Student: Which surface of the target, a ketosteroid isomerase-related protein, does this nanobody cover?

Target: MSSNVEIVRKMYSDLAEGNFDAIFEALAPDVEWAEPELEYLPYPGLTKGRDNVAAEVFAKIPGVYEKIEFIPEVLIDGGATVTVMGPATTKGPYGAAEHFRFAHVVRVEGGKVVRFDHFVDTHKIARTLSARPDSA

Starting nanobody: EVQLVESGGGLVQAGGSLRLSCAASGFTVDKYSVDWYRQAPGKQRVVVASIWNGGRTVYSNSVKGRFTISRDNAKNTVYLQMNSLKPEDTAVYYCAALVKGRDGDPDTYWGQGTQVTVSS

Structure prediction before any mutation:
Amino acid sequence: MSSNVEIVRKMYSDLAEGNFDAIFEALAPDVEWAEPELEYLPYPGLTKGRDNVAAEVFAKIPGVYEKIEFIPEVLIDGGATVTVMGPATTKGPYGAAEHFRFAHVVRVEGGKVVRFDHFVDTHKIARTLSARPDSA
Amino acid sequence: EVQLVESGGGLVQAGGSLRLSCAASGFTVDKYSVDWYRQAPGKQRVVVASIWNGGRTVYSNSVKGRFTISRDNAKNTVYLQMNSLKPEDTAVYYCAALVKGRDGDPDTYWGQGTQVTVSS
């Protein structure tokens, strides 16, 4: 198992422990972080720079999700690119938990993450977040 | 049991300053991230500042350079120093923390909120 696979695997254990400092340190300063653009999510579709990722993605997670779990069941070693798949659970503050499978495509250069692509079940994410009691 | 209690809100004129406090119990503020959120009238609650377990601070662009988040581990308290306040900073301010429970499942805990009103 390559060192890039182990770098990527560690990010999931860090997330499970709420260790955002460790995840931040794994990112290259000029990282590109891609999220799906959804009406109910506060994240940009593409965020450049790890300071911006911290502010626009990581810091917003507690306000979006009551529970967030991504389990890296499969890690595919593509050299500089590591693909991760597994089960995910998300829960907003008002509705039932949603369960789906995720994929992450992670590019690692020089021991740092330079690109992260997040692929999720956007219908289930929208359901998780649209069950709010306020009609907004 | 985890509790977060905000204080320090009030009415202030534009250009003024306030310091908010978030007193925490049931966890230690240097072991988890603690965040300040705000909710303006008719708007969704948005994060303005975070302090992470290792001490790293993160700010939204709307408050960067004006607000400073800090903590006092001896008092188990997180602060938000708000300078150069603007009418658009008017909101209920909440502190929040994502704390790992005994089951290993993290949960988000919220305080009751403290009102900040900035008059022009």
């Amino acid at each position: 198992m390559s060192s890039n696979v182990e770098i990527v695997r560690k990010m999931y254990s860090d997330l499970a422990e709420g260790n955002f400092d460790a995840i931040f340190e794994a990112l290259a300063p000029d990282v590109e972080w891609a999220e799906p653009e959804l009406e109910y999510l506060p994240y940009p579709g593409l965020t450049k720079g790890r300071d911006n990722v911290a502010a626009e993605v990581f810091a917003k997670i507690p306000g979006v999700y009551e529970k967030i779990e991504f389990i890296p069941e499969v890690l595919i070693d593509g050299g500089a690119t590591v693909t991760v798949m597994g089960p995910a659970t998300t829960k907003g503050p008002y509705g039932a938990a949603e369960h789906f499978r995720f994929a992450h495509v992670v590019r690692v250069e020089g021991g740092k993450v330079v690109r992260f692509d997040h692929f999720v079940d956007t219908h289930k994410i929208a359901r998780t977040l649209s069950a709010r009691p306020d009609s907004a | 049991e985890v509790q977060l209690v905000e204080s320090g809100g009030g009415l202030v004129q534009a250009g003024g300053s306030l310091r908010l406090s978030c007193a925490a119990s049931g966890f230690t503020v240097d072991k988890y991230s603690v965040d300040w959120y705000r909710q303006a009238p008719g708007k969704q609650r948005v994060v303005v500042a975070s302090i992470w377990n290792g001490g790293r601070t993160v700010y939204s662009n709307s408050v960067k350079g004006r607000f400073t988040i800090s903590r006092d581990n001896a008092k188990n308290t997180v602060y938000l120093q708000m300078n150069s306040l603007k009418p658009e900073d008017t909101a209920v301010y909440y502190c929040a923390a994502l704390v790992k429970g005994r089951d290993g499942d993290p949960d988000t805990y919220w305080g009751q909120g403290t009102q900040v009103t900035v008059s022009s």

Tutor: It covers two helical stretches of the target, roughly L15 to E25 and A54 to G63, and the strand from E66 to E69. Numbering is sequential along each chain, with no antibody scheme. All structures and binding outcomes here are computed, not measured. Each candidate is compared with the parent, the best design so far.

Student: In the binder's CDR2, G54 hydrogen-bonds through its backbone to target D21. Is G54Y predicted to be deleterious to binding?

Tutor: Yes, severely. The candidate has no reliable modelled pose, so its contacts cannot tell us why. Perhaps a bulky ring is hard to fit so near the helix.

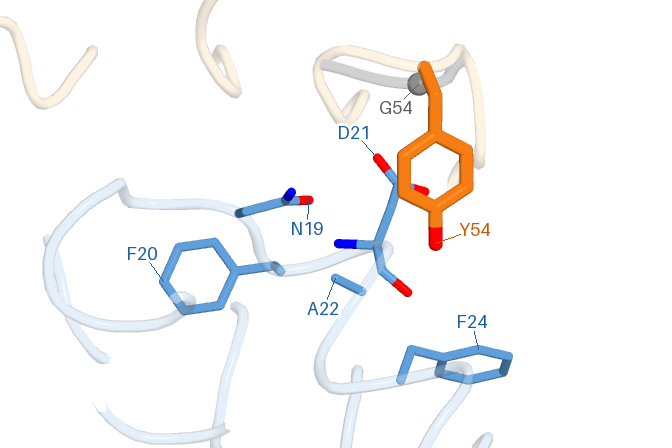
G54Y overlaid on the parent's pose near target F20, D21 and F24, with the old side chain gray, the new one orange and target residues blue. Each close-up shows one of several predicted models, with close polar atoms joined by dashes; a bond that most other predictions lack is treated as absent in the text.

Student: D105 in CDR3 only grazes target K67. Quick check on D105A: predicted gain, loss, or wash?

Tutor: A large gain, and this becomes the parent. A105 rests against target E69, binder S33 and L98 meet target F20, and binder K100 packs against target E17. Binder D107 also loses its close approach to the like-charged target E66. Removing a negative charge probably lets the loop settle beside a strand bearing two glutamates.

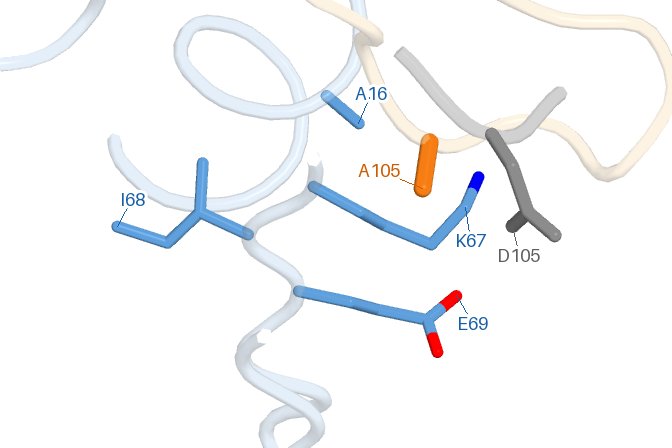
D105A near target K67, I68 and E69, with the old binder overlaid on the new pose.

Student: S50 in CDR2 hardly reaches target A59. Would S50L be expected to give the target a stronger partner than the parent?

Tutor: No, a weaker one. Leucine does pack against A59, but binder S33, V47 and N53 lose contacts with target F20, K60 and D21, respectively. The added bulk may nudge the surfaces apart.

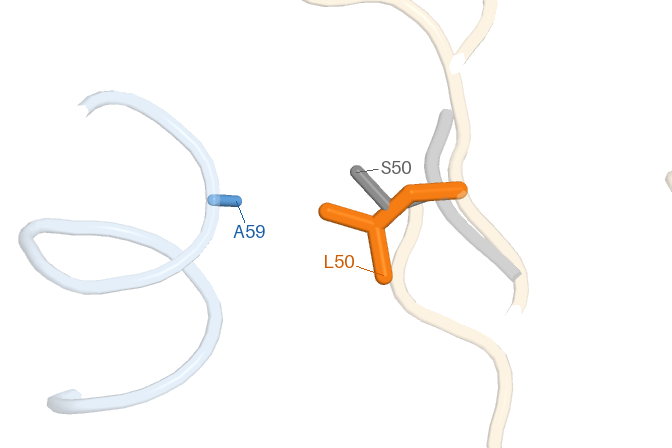
S50L beside target A59.

Student: R56 in CDR2 forms salt bridges with target D21 and E25 and lies against F24. Claim: R56Y and the parent are predicted to bind about equally. True or false?

Tutor: False; the candidate is predicted to bind worse. Tyrosine keeps the F24 contact and hydrogen-bonds to target D51, but the salt bridges go. This acidic patch seems to prefer a positive partner.

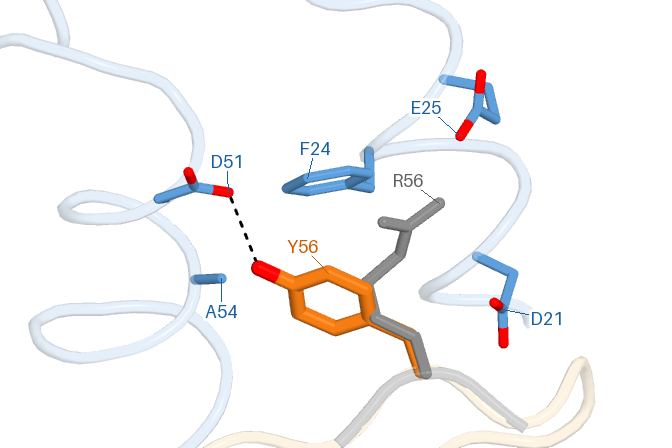
R56Y among target D21, F24, E25 and D51.

Student: In the parent, D107 of CDR3 forms a salt bridge with target K67. Is D107Y predicted to bind less well?

Tutor: No, better, and the swap is carried forward. Y107 both hydrogen-bonds to K67 and lies against it. Binder A105 now reaches that lysine too, and binder L98 meets target G18. The ring probably uses the lysine's hydrocarbon stem while removing another negative charge near target E66.

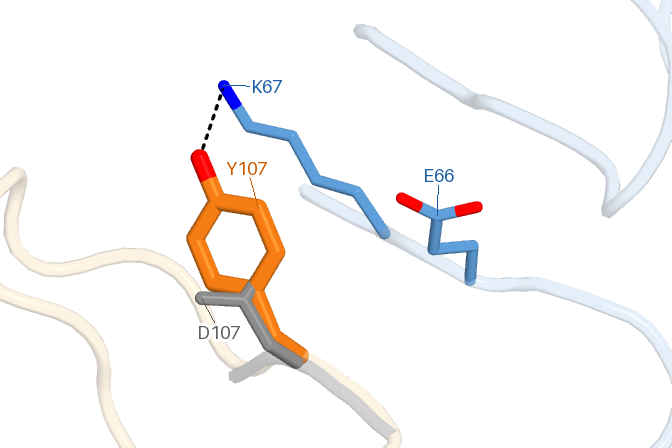
D107Y beside target E66 and K67.

Student: S33 in CDR1 touches target F20. Is S33H deleterious to modelled binding?

Tutor: Yes, deleterious. Histidine keeps F20 and adds target P62, while binder L98 loses target G18 and binder N53 gains packing with target D21. These contacts do not clearly explain the decline.

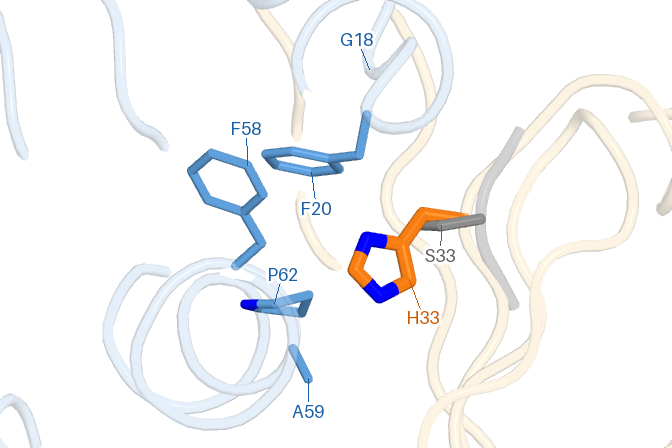
S33H near target F20, F58 and P62.

Student: K100 in CDR3 lies against target E17 and forms a salt bridge with it. Is K100Y a computed gain, loss, or wash?

Tutor: A large loss, with no trustworthy placement of the binder. Tyrosine cannot make that salt bridge, so one inference is that the charge pair anchors the loop, though the ring's bulk could also be responsible.

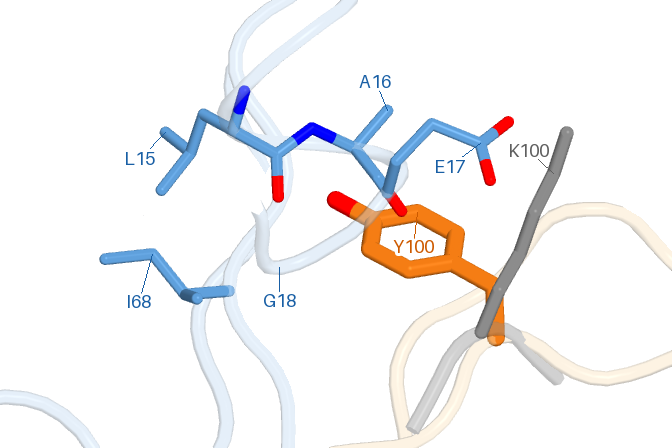
K100Y overlaid on the parent's pose near target A16, E17 and G18.

Student: P106 in CDR3 touches target A16 and I68, and shares a backbone hydrogen bond with I68. Does P106L make a stronger predicted partner than the parent?

Tutor: Yes, a stronger one, which becomes the parent. Leucine keeps the backbone bond and nestles against target L15, G18 and I68. Elsewhere some contacts come and others go: binder Y37 gains target P62, for instance, while binder S33 loses target F20. The longer nonpolar side chain plausibly fills the space between helix and strand better.

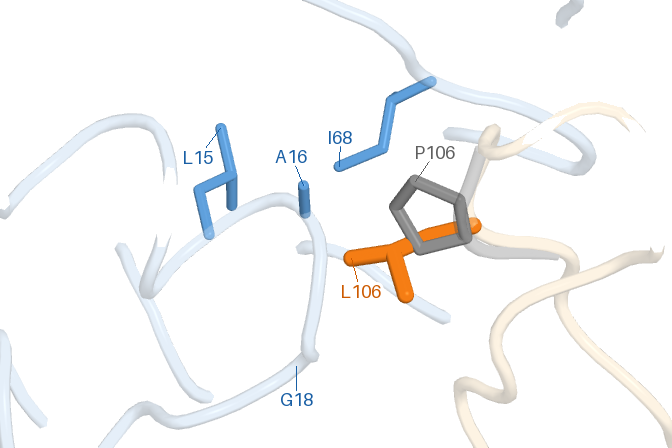
P106L among target L15, A16, G18 and I68.

Student: Binder Y107 packs against target K67 and hydrogen-bonds to it. Claim: Y107H leaves predicted binding about the same. True or false?

Tutor: True, about the same, so the parent stays. Histidine keeps the packing without the hydrogen bond. That suggests a ring, or the absence of negative charge, matters more here than the bond.

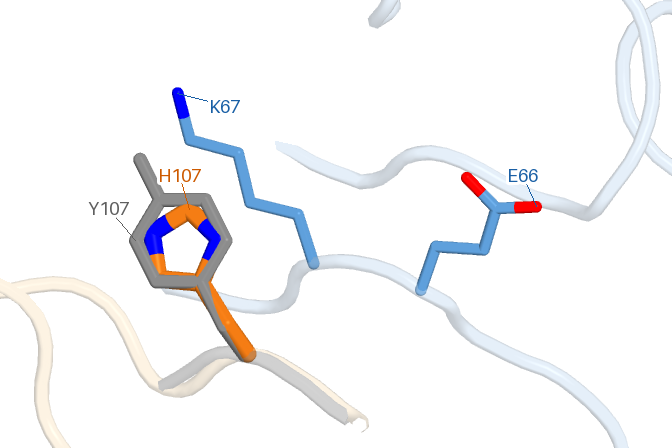
Y107H beside target E66 and K67.

Student: Back to binder G54, with its backbone bond to target D21. Is G54E expected to bind less well than the parent?

Tutor: No, just as well, though the swap is not kept. Glutamate preserves the bond and packs against D21 despite their like charges. Glycine is evidently not essential, and a flexible side chain may find room where tyrosine's rigid ring cannot.

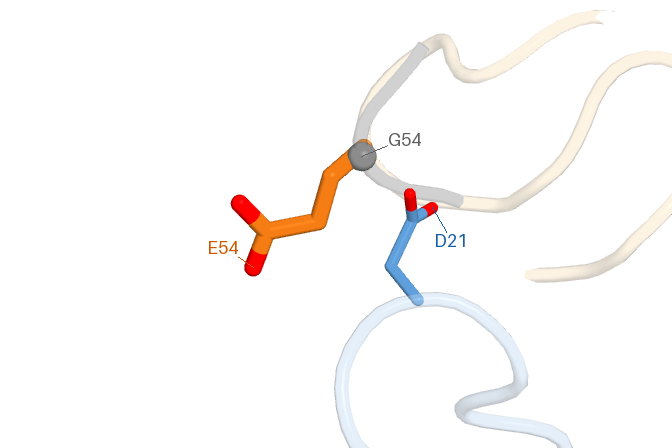
G54E beside target D21.

Student: Binder L106 sits against target L15, G18 and I68. Is L106F predicted to harm binding?

Tutor: No, it is neutral, and leucine stays. Phenylalanine keeps G18 and the backbone bond to I68, but trades packing with L15 and I68 for target A16. The site appears to accept either large nonpolar side chain.

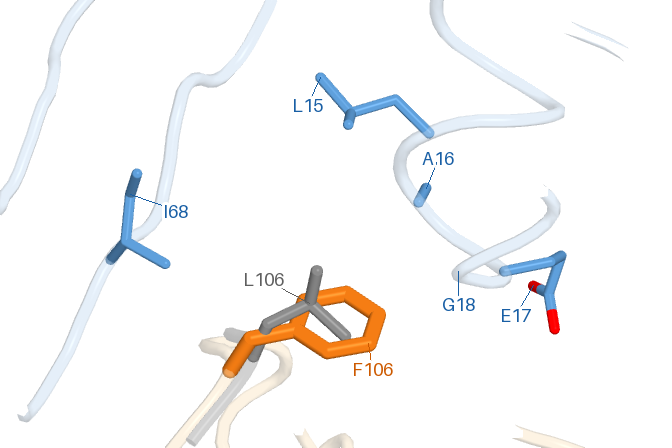
L106F among target L15, A16, G18 and I68.

Student: Binder A105 touches target K67 and E69. What is the prediction for A105Y: gain, loss, or wash?

Tutor: A wash, so alanine stays. Tyrosine keeps both contacts and reaches target T89, but K67 loses its salt bridge with binder D103 and its hydrogen bond with binder Y107. These changes may cancel. Since two such different side chains serve, the earlier benefit probably comes from removing aspartate.

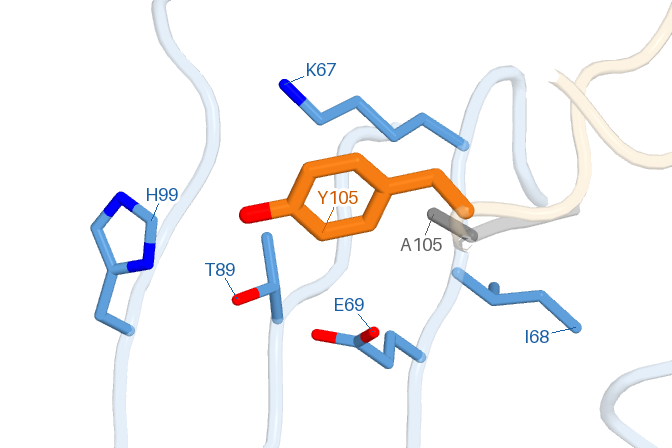
A105Y near target K67, E69 and T89.

Student: Y32 in CDR1 just brushes target E17 and G18. Should we expect Y32N to give the target a stronger partner?

Tutor: No, an equivalent one is predicted, and the parent is unchanged. Asparagine makes no lasting contact, and binder N53 loses a hydrogen bond to the backbone of target D21. The tyrosine seems to contribute little to the interface.

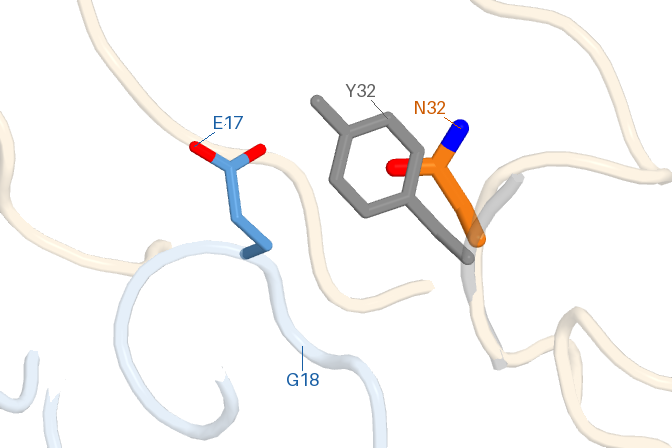
Y32N near target E17 and G18.

Student: T108 in CDR3 touches target P62 and E66, hydrogen-bonds to the backbone of target Y65, and pairs backbone to backbone with E66. Claim: T108Y matches the parent in computed binding. True or false?

Tutor: False; it is computed to bind worse. Tyrosine keeps the backbone pairing and lies against target P62 and G63, but the Y65 bond disappears. Binder Y37 also loses contacts with target A59, P62 and G63, which suggests the new ring crowds it out.

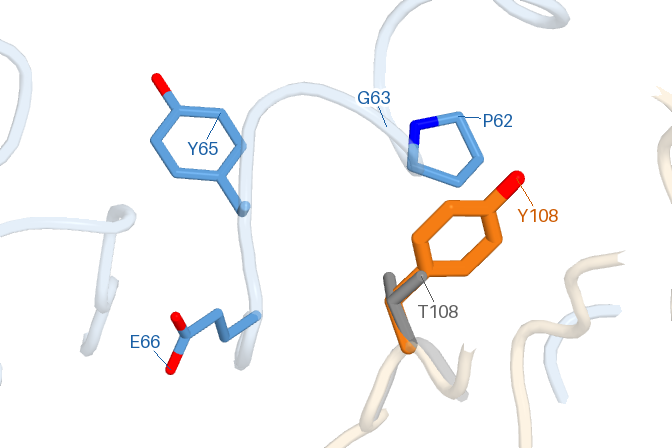
T108Y among target P62, G63, Y65 and E66.

Student: Starting from that same threonine, with its contacts to target P62, Y65 and E66, is T108K predicted to bind less well?

Tutor: Yes, less well. Lysine touches all three and keeps the backbone pairing, but hydrogen-bonds to the backbone of P62 instead of Y65. Both replacements lose the Y65 bond, so threonine's short reach and hydroxyl probably suit this spot.

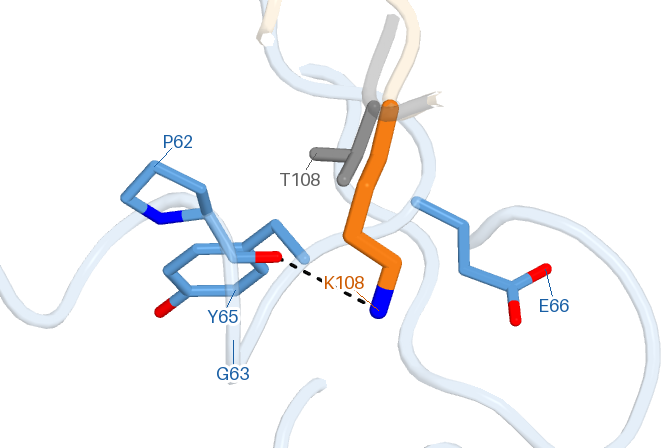
T108K among target P62, G63, Y65 and E66.

Student: Which candidate comes out best overall?

Tutor: D105A+P106L+D107Y, which is predicted to bind far better than the starting nanobody and has a confidently modelled interface.

Its sequence: EVQLVESGGGLVQAGGSLRLSCAASGFTVDKYSVDWYRQAPGKQRVVVASIWNGGRTVYSNSVKGRFTISRDNAKNTVYLQMNSLKPEDTAVYYCAALVKGRDGALYTYWGQGTQVTVSS

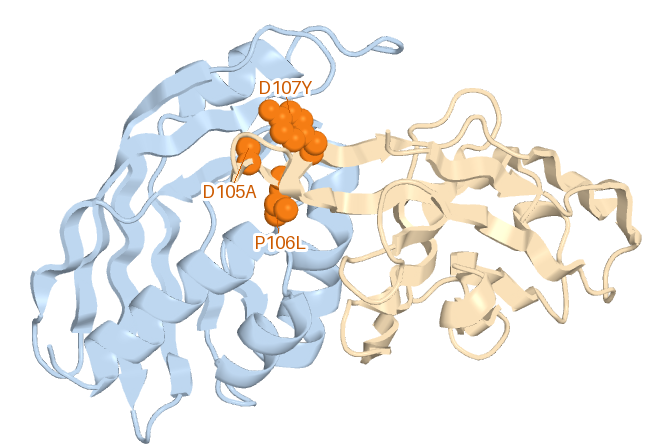
The whole final complex, with the target pale blue, the binder pale orange and the side chains of D105A+P106L+D107Y as orange spheres.

Student: So what does this target want from a binder?

Tutor: The predictions favor a CDR3 lying along the target's strand, with backbone bonds from binder positions 106 and 108 to target I68 and E66. On the binder, they favor an uncharged residue at 105, a large nonpolar one such as leucine or phenylalanine at 106, a ring such as tyrosine or histidine at 107, and threonine at 108.

At the helices, they favor positive charges facing acidic residues: binder K100 with target E17, and binder R56 with target E25. Binder W52 covers target F20, F24 and F58, while framework Y37 and W110 meet target G63, though no swap tests those three binder positions.

They disfavor aspartate at binder positions 105 and 107, trading either positive anchor for tyrosine, a bulky ring at 54, and the larger side chains tried at 33, 50 and 108. A new local contact is a poor guide unless the neighboring contacts survive too.